The target is the rod shape-determining protein MreD from Candidatus Micrarchaeota.

Target sequence: MSGFKNSVKYILALLFCVFFRILPRPPNIEPVMSASMPFAKEFGGYAGFAFAAFSMITLDFVSGRVGYWTIYTALAYGVVGYMAGAWLSRKKEAKGMDYAKFAFFATIFYDAVTAAAFGMQFGQSLQVTLIGQIPFTLYHLLGNLTLAYFVSPLIRKWIVTNPKLELDVSLR

Starting binder: MTEEEARKILELFGYSEDTEFDYEPDGDDLRVTELNPPDEEDRKTFDFAPDGTIIASRKKNGKEISFMKQI

In silico complex, binder last:
């Protein structure tokens, strides 16, 4: 974790994801990737992993939808958060398009991994798994690309790099 | 969600129009259970939520495994 002084930043970003989950929203549109990428960029891949994985667990708990899949989705999005750190740290400053480019490939990766896990466990053929996944992934891409381009820069600016949200550890 | 909407999504899981399902309301969800599985010890159930979330369950030889998918 990036240190105790940044704890409020993680909490606020998590609350954003929680409110997004419980409010009316289009199908398969969620902000976990768009919120985790700024943490991964600014605080490193382990921060991206931790935020994404913990957020997925929290969201399933809040939704009353904790299950066997919670482990798979948390780990898969955790890996995405880690990879975001590796990819985006090559840039001095990540902009909306940088977030969107990563989100495109990361969404396909996440969907492929989780679809493979589903198809194997559910007894689906490879053809059924691949063709049946297409509508789910198209919606997920629409949401993740849009949120990465427009929302990730805002999360970075107003939360992740916001010094007003840093706890004053020097007074301890 | 309607039975017709659920049937269209079930095609994505590889089911034909001839497959028989039991449709039962479960709160705001629609619960869909395979009526005549090829193996009675391998039965599948789907819970369709209004937000597009699907919880697919497979009960095989008394063991149940579940997965969540979203539209």
């Amino acid at each position: 974790m990036s240190g105790f002084k940044n704890s409020v930043k993680y909490i606020l970003a998590l609350l954003f994801c929680v409110f997004f989950r419980i409010l009316p929203r289009p199908p398969n549109i969620e902000p976990v990737m768009s919120a985790s990428m700024p943490f991964a960029k600014e605080f490193g891949g382990y921060a991206g992993f931790a935020f994404a994985a913990f957020s997925m667990i929290t969201l399933d708990f809040v939704s009353g939808r904790v299950g066997y899949w919670t482990i798979y989705t948390a780990l898969a999005y955790g890996v995405v958060g880690y990879m975001a750190g590796a990819w985006l740290s090559r840039k001095k400053e990540a902009k909306g398009m940088d977030y969107a480019k990563f989100a495109f490939f990361a969404t396909i990766f996440y969907d492929a991994v989780t679809a493979a896990a589903f198809g194997m466990q559910f007894g689906q053929s490879l053809q059924v798994t691949l063709i049946g996944q297409i509508p789910f992934t198209l919606y997920h891409l629409l949401g993740n690309l849009t949120l990465a381009y427009f929302v990730s820069p805002l999360i970075r600016k107003w939360i992740v790099t916001n010094p007003k949200l840093e706890l004053d550890v020097s007074l301890r | 969600m309607t039975e017709e909407e659920a049937r269209k999504i079930l095609e994505l899981f590889g089911y034909s129009e001839d497959t028989e399902f039991d449709y039962e309301p479960d709160g705001d969800d629609l619960r869909v259970t395979e009526l005549n599985p090829p193996d009675e010890e391998d039965r599948k159930t789907f819970d369709f939520a209004p937000d597009g979330t699907i919880i697919a369950s497979r009960k095989k030889n008394g063991k149940e495994i579940s997965f969540m998918k979203q539209i």

All structures and binding changes here are computed, not measured, and reflect how a prediction model judges each variant's interface.

Round 1. Binder K44 and F46 both rest against target F122, and K44 also hydrogen-bonds to its backbone. What does K44N/F46L do?

Result: The pair is predicted to be severely damaging, and the model cannot place the binder reliably. Smaller side chains may leave F122 poorly held, though neither mutation can be singled out.

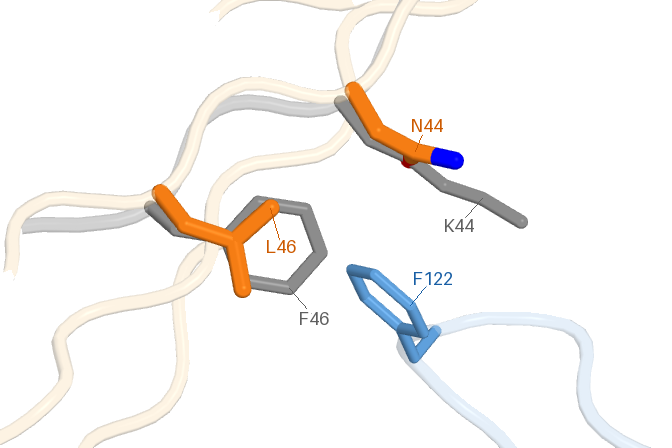
K44N/F46L beside target F122, with old side chains gray, new ones orange and target residues blue. The close-ups each come from a single predicted structure, whose polar contacts are dashed; the text counts only contacts that most of the models share.

Round 2. Binder A56, on strand 4, lies against target F118 and F122. How does A56V fare?

Result: By the model, it is far more likely to bind, and it becomes the template, the design that further mutations build on. V56 itself only grazes F118, but binder F13 gains target F122 and F136, and binder Y15 gains F122, while binder R58 stops packing there. The benefit may be indirect, with valine settling the strand and its neighbors.

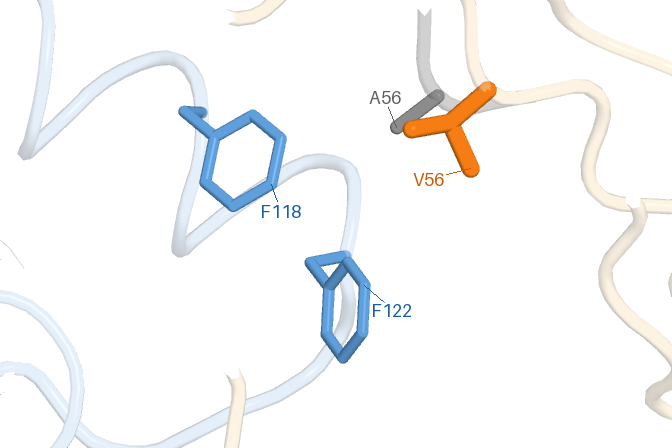
A56V with target F118 and F122.

Round 3. Binder R58 hydrogen-bonds to the backbone of target Q121, while binder S66 brushes target W69. What follows from R58L/S66T?

Result: Predicted binding falls sharply. L58 hardly reaches Q121, T66 stays marginal, and binder K44 loses its bond to target F122. Leucine's inability to replace arginine's hydrogen bond is a plausible cause, though T66 may contribute.

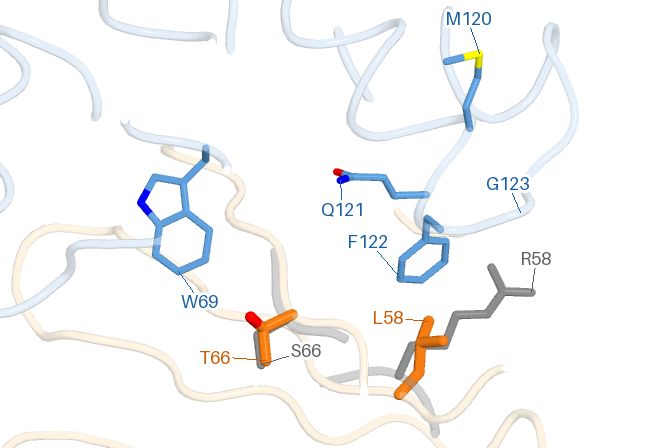
R58L/S66T near target W69, Q121 and F122.

Round 4. Binder F13, on helix 1, packs against target F118, F122 and F136, and its backbone bonds to Q124. What is the effect of F13Y?

Result: The variant is much less likely to bind, by the model, and has no dependable placement. This greasy site may have little room for anything beyond a plain phenyl ring.

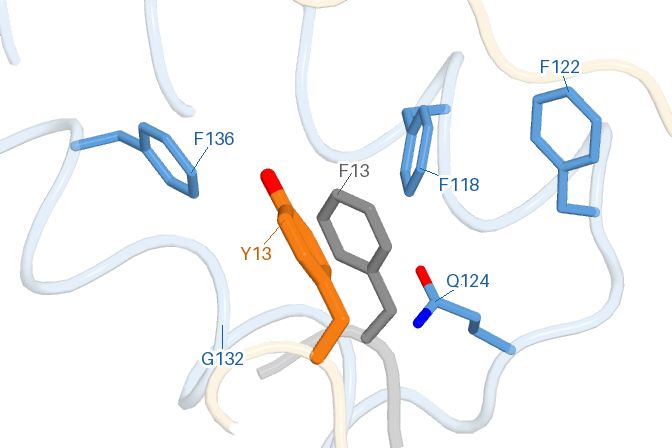
F13Y among target F118, F122, Q124 and F136.

Round 5. Binder K44 holds target F122, whereas the binder's loop residue D51 has no lasting contact in this template. What about K44L/D51I?

Result: The model predicts heavy damage and settles on no clear arrangement. Leucine cannot donate lysine's hydrogen bond, and isoleucine may upset the loop, but their effects cannot be separated.

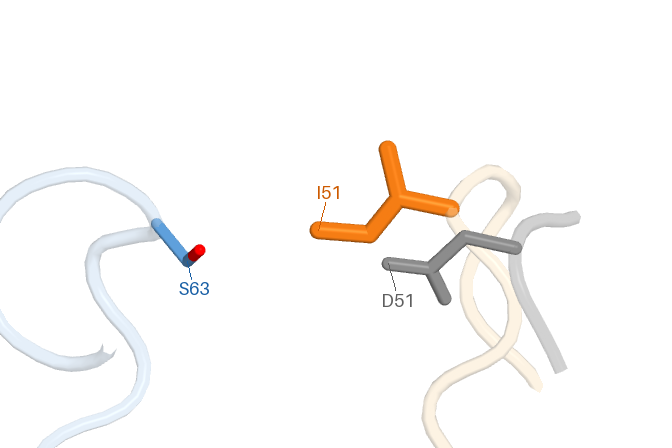
D51I near target S63.

Round 6. Binder F13 sits among the target's phenylalanines, and G52, on strand 4, makes no regular contact. How does F13Y/G52A compare with the template?

Result: It is far less likely to bind, by the model, again with an uncertain position. F13Y did this alone, so little is learned about G52A.

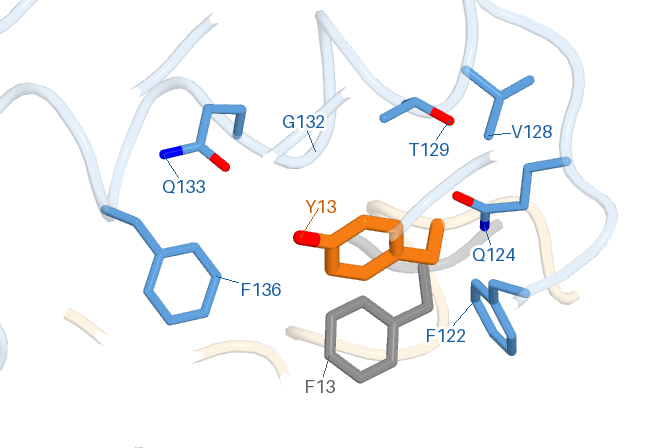
F13Y with target F122, Q124, G132 and F136.

Round 7. On strand 5, binder F67 touches target F118, Q121 and F122, and binder M68 touches target W69. What happens with F67R/M68E?

Result: A large loss of binding is predicted, and no trustworthy complex emerges. Putting charges against a mostly aromatic surface is probably costly, though either mutation could be responsible.

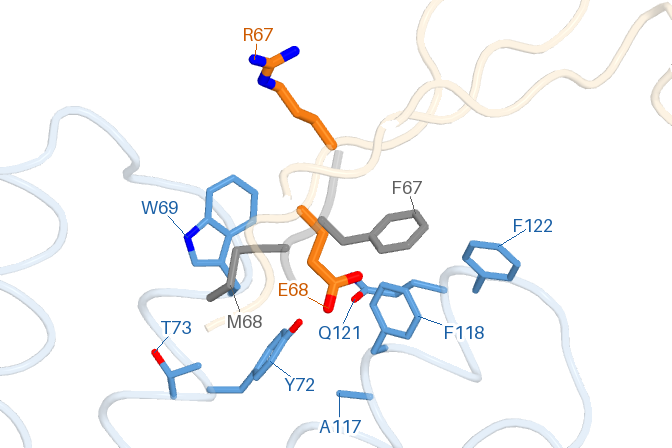
F67R/M68E, laid onto the template's pose, near target W69, F118, Q121 and F122.

Round 8. With the ring of binder F67 lying on target F118, Q121 and F122, what does F67A do alone?

Result: It is predicted to be highly damaging. A67 still meets F118 and Q121 but misses F122, and binder F13 loses target F136. New contacts from binder I55, R58 and S66 do not compensate, suggesting that position 67 needs a large hydrophobic surface.

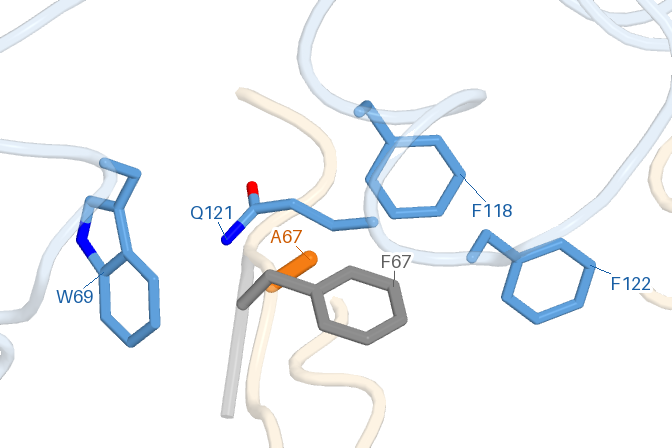
F67A with target W69, F118, Q121 and F122.

Round 9. Binder K44, on strand 3, both packs against target F122 and bonds to its backbone. How does K44A turn out?

Result: By the model, binding becomes much less likely. A44 makes no stable contact, binder F13 and Y15 lose F122, and F13 also loses target F136, although binder R58 now bonds to F122. Every variant lacking K44 has fared poorly, consistent with a need for its reach and amino group.

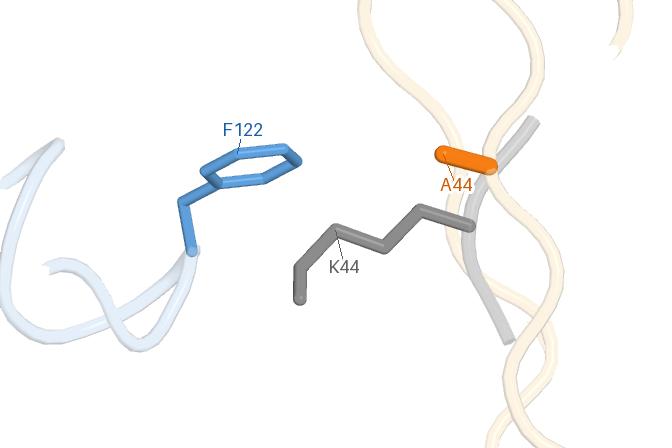
K44A beside target F122.

Round 10. Binder M68 leans on target W69, and Q70, in the binder's tail, skims target N28 and F136. What comes of M68Q/Q70N?

Result: The pair is predicted to be advantageous and joins the template. Q68 keeps W69, and N70 packs against target P27 and F136. Binder I71 trades target N28 and F136 for a backbone bond to R25 and packing on E30 and M56. The repositioned tail may explain the gain, but neither mutation is tested alone.

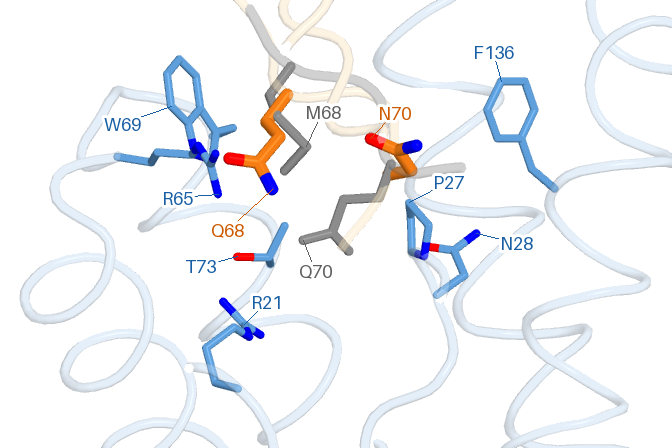
M68Q/Q70N near target P27, N28, W69 and F136.

Round 11. Binder R58 bonds to the backbone of target Q121 and, in this template, lies along F122. What does R58H change?

Result: The model finds it far less likely to bind. H58 scarcely touches Q121, and binder I71 loses target R25 and M56, despite new contacts from binder D29 and I55 to target R65. Like leucine, histidine is probably too short to do arginine's job.

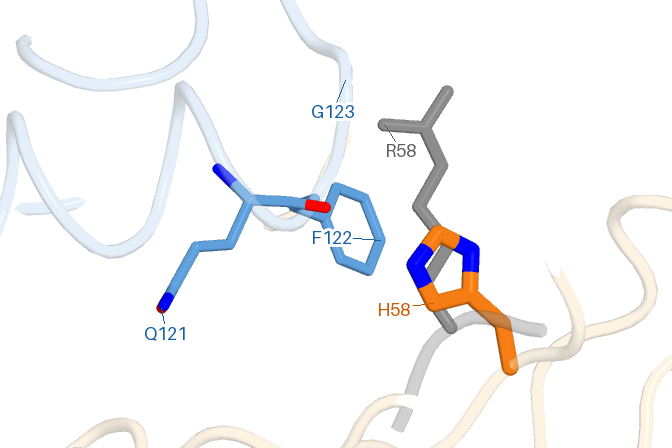
R58H with target Q121, F122 and G123.

Round 12. Binder K69, in the tail, packs against target F118 and F136 and hydrogen-bonds to Q133. What is the outcome of K69N?

Result: Serious damage is predicted. N69 retains only a faint touch on F136, and binder N70 loses that residue. Lysine's long chain apparently crosses the rings to deliver its amino group to Q133, a span asparagine cannot match.

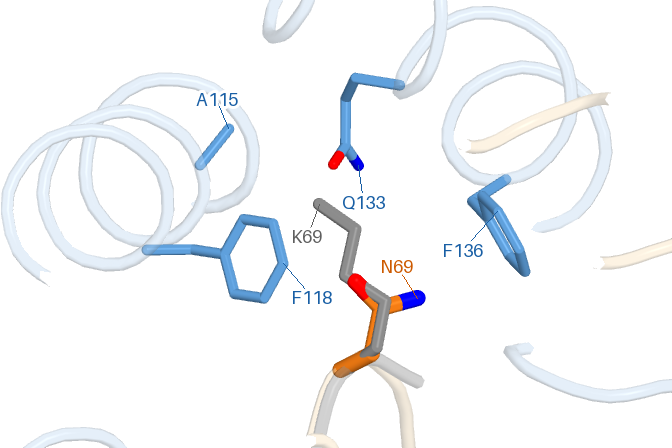
K69N with target F118, Q133 and F136.

Round 13. Binder Q68 rests on target W69. Where does Q68Y leave the design?

Result: It is less likely to bind, by the model. The tyrosine still packs against W69, while binder V56 loses target F118. The ring may nudge the neighboring strand, but the contacts offer no firm explanation.

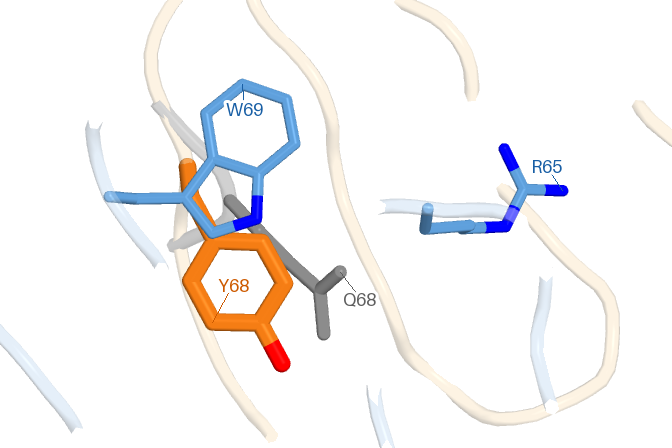
Q68Y near target R65 and W69.

Round 14. Binder F67 now contacts target W69, Y72, F118 and F122. What does F67W bring?

Result: The mutation is predicted to be advantageous and is carried into the template. W67 keeps those partners and adds target Y68 and A117. Its broader ring probably fills this aromatic patch more completely, which fits the loss seen with alanine.

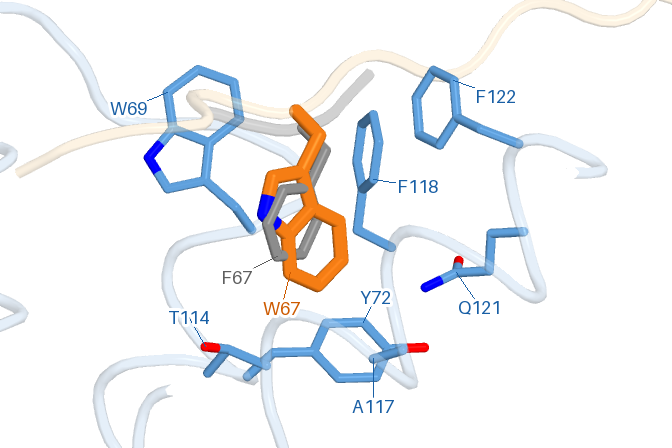
F67W among target W69, Y72, A117, F118 and F122.

Round 15. Binder F13 packs against target F118 and F136. How does F13W perform?

Result: Predicted binding drops steeply. W13 keeps both partners and adds target G132, and binder K69 and I71 gain packing, but binder L12 loses target F136. Together with F13Y, this suggests a snug site where a larger ring displaces its neighbors.

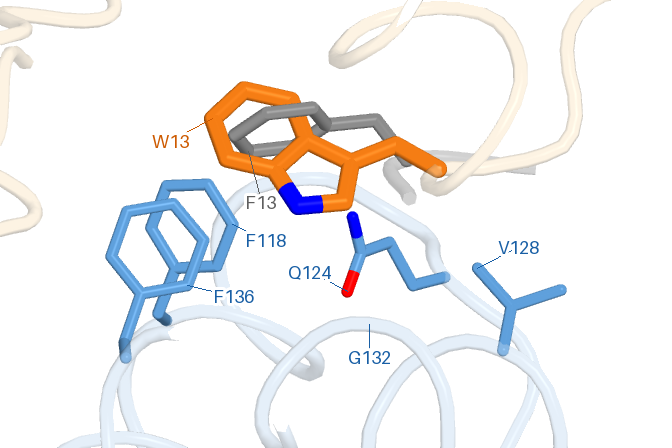
F13W with target F118, G132 and F136.

Round 16. Binder A49 grazes target R65. The terminal I71 bonds through its backbone to target R25 and N28 and packs against E30, M56 and Y110. What does A49T/I71M do?

Result: The pair is predicted to be tolerated, with binding about unchanged, so the template stays. T49 remains peripheral, while M71 keeps the old contacts and also reaches target Y77 and H140. Extra contacts evidently need not improve the prediction.

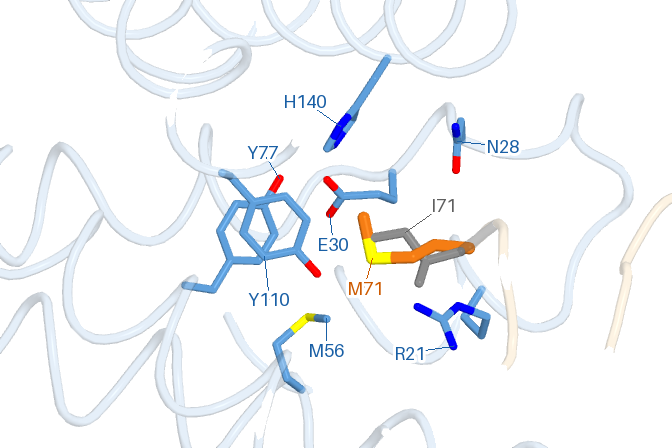
I71M with target N28, E30, M56, Y77, Y110 and H140.

The best design overall comes from round 14 and carries A56V/F67W/M68Q/Q70N. By the model, it is far more likely to bind than the starting binder, and its interface is predicted with confidence.

Final binder: MTEEEARKILELFGYSEDTEFDYEPDGDDLRVTELNPPDEEDRKTFDFAPDGTIIVSRKKNGKEISWQKNI

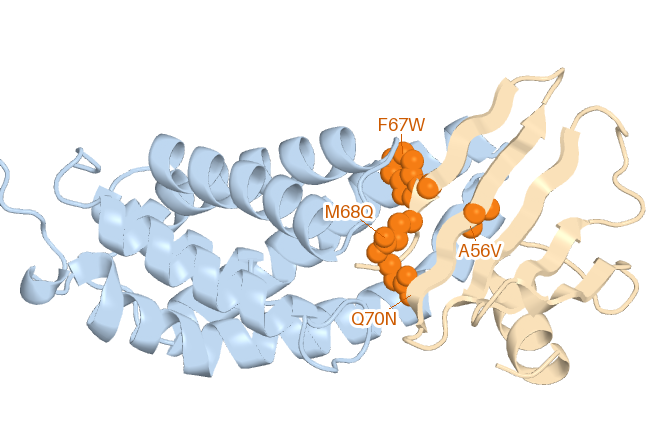
The final complex, with the target pale blue, the binder pale orange and side chains that differ from the start as orange spheres.

The predictions favor a binder that covers the target's aromatic surface, especially W69, F118, F122 and F136, with hydrophobic side chains sized to each site. On the binder, that means tryptophan at 67, phenylalanine at 13 and valine rather than alanine at 56. They also favor long, basic side chains that both pack and hydrogen-bond: binder K44 to the backbone of target F122, R58 to the backbone of Q121, and K69 to Q133. Binder Q68 and N70 are favored as a pair, with the tail reaching the target's R25–E30 loop.

The changes to avoid, by the model, are shortening binder residues 44, 58 or 69, enlarging the ring at 13, removing the ring at 67, placing tyrosine at 68, and charging 67 and 68 together.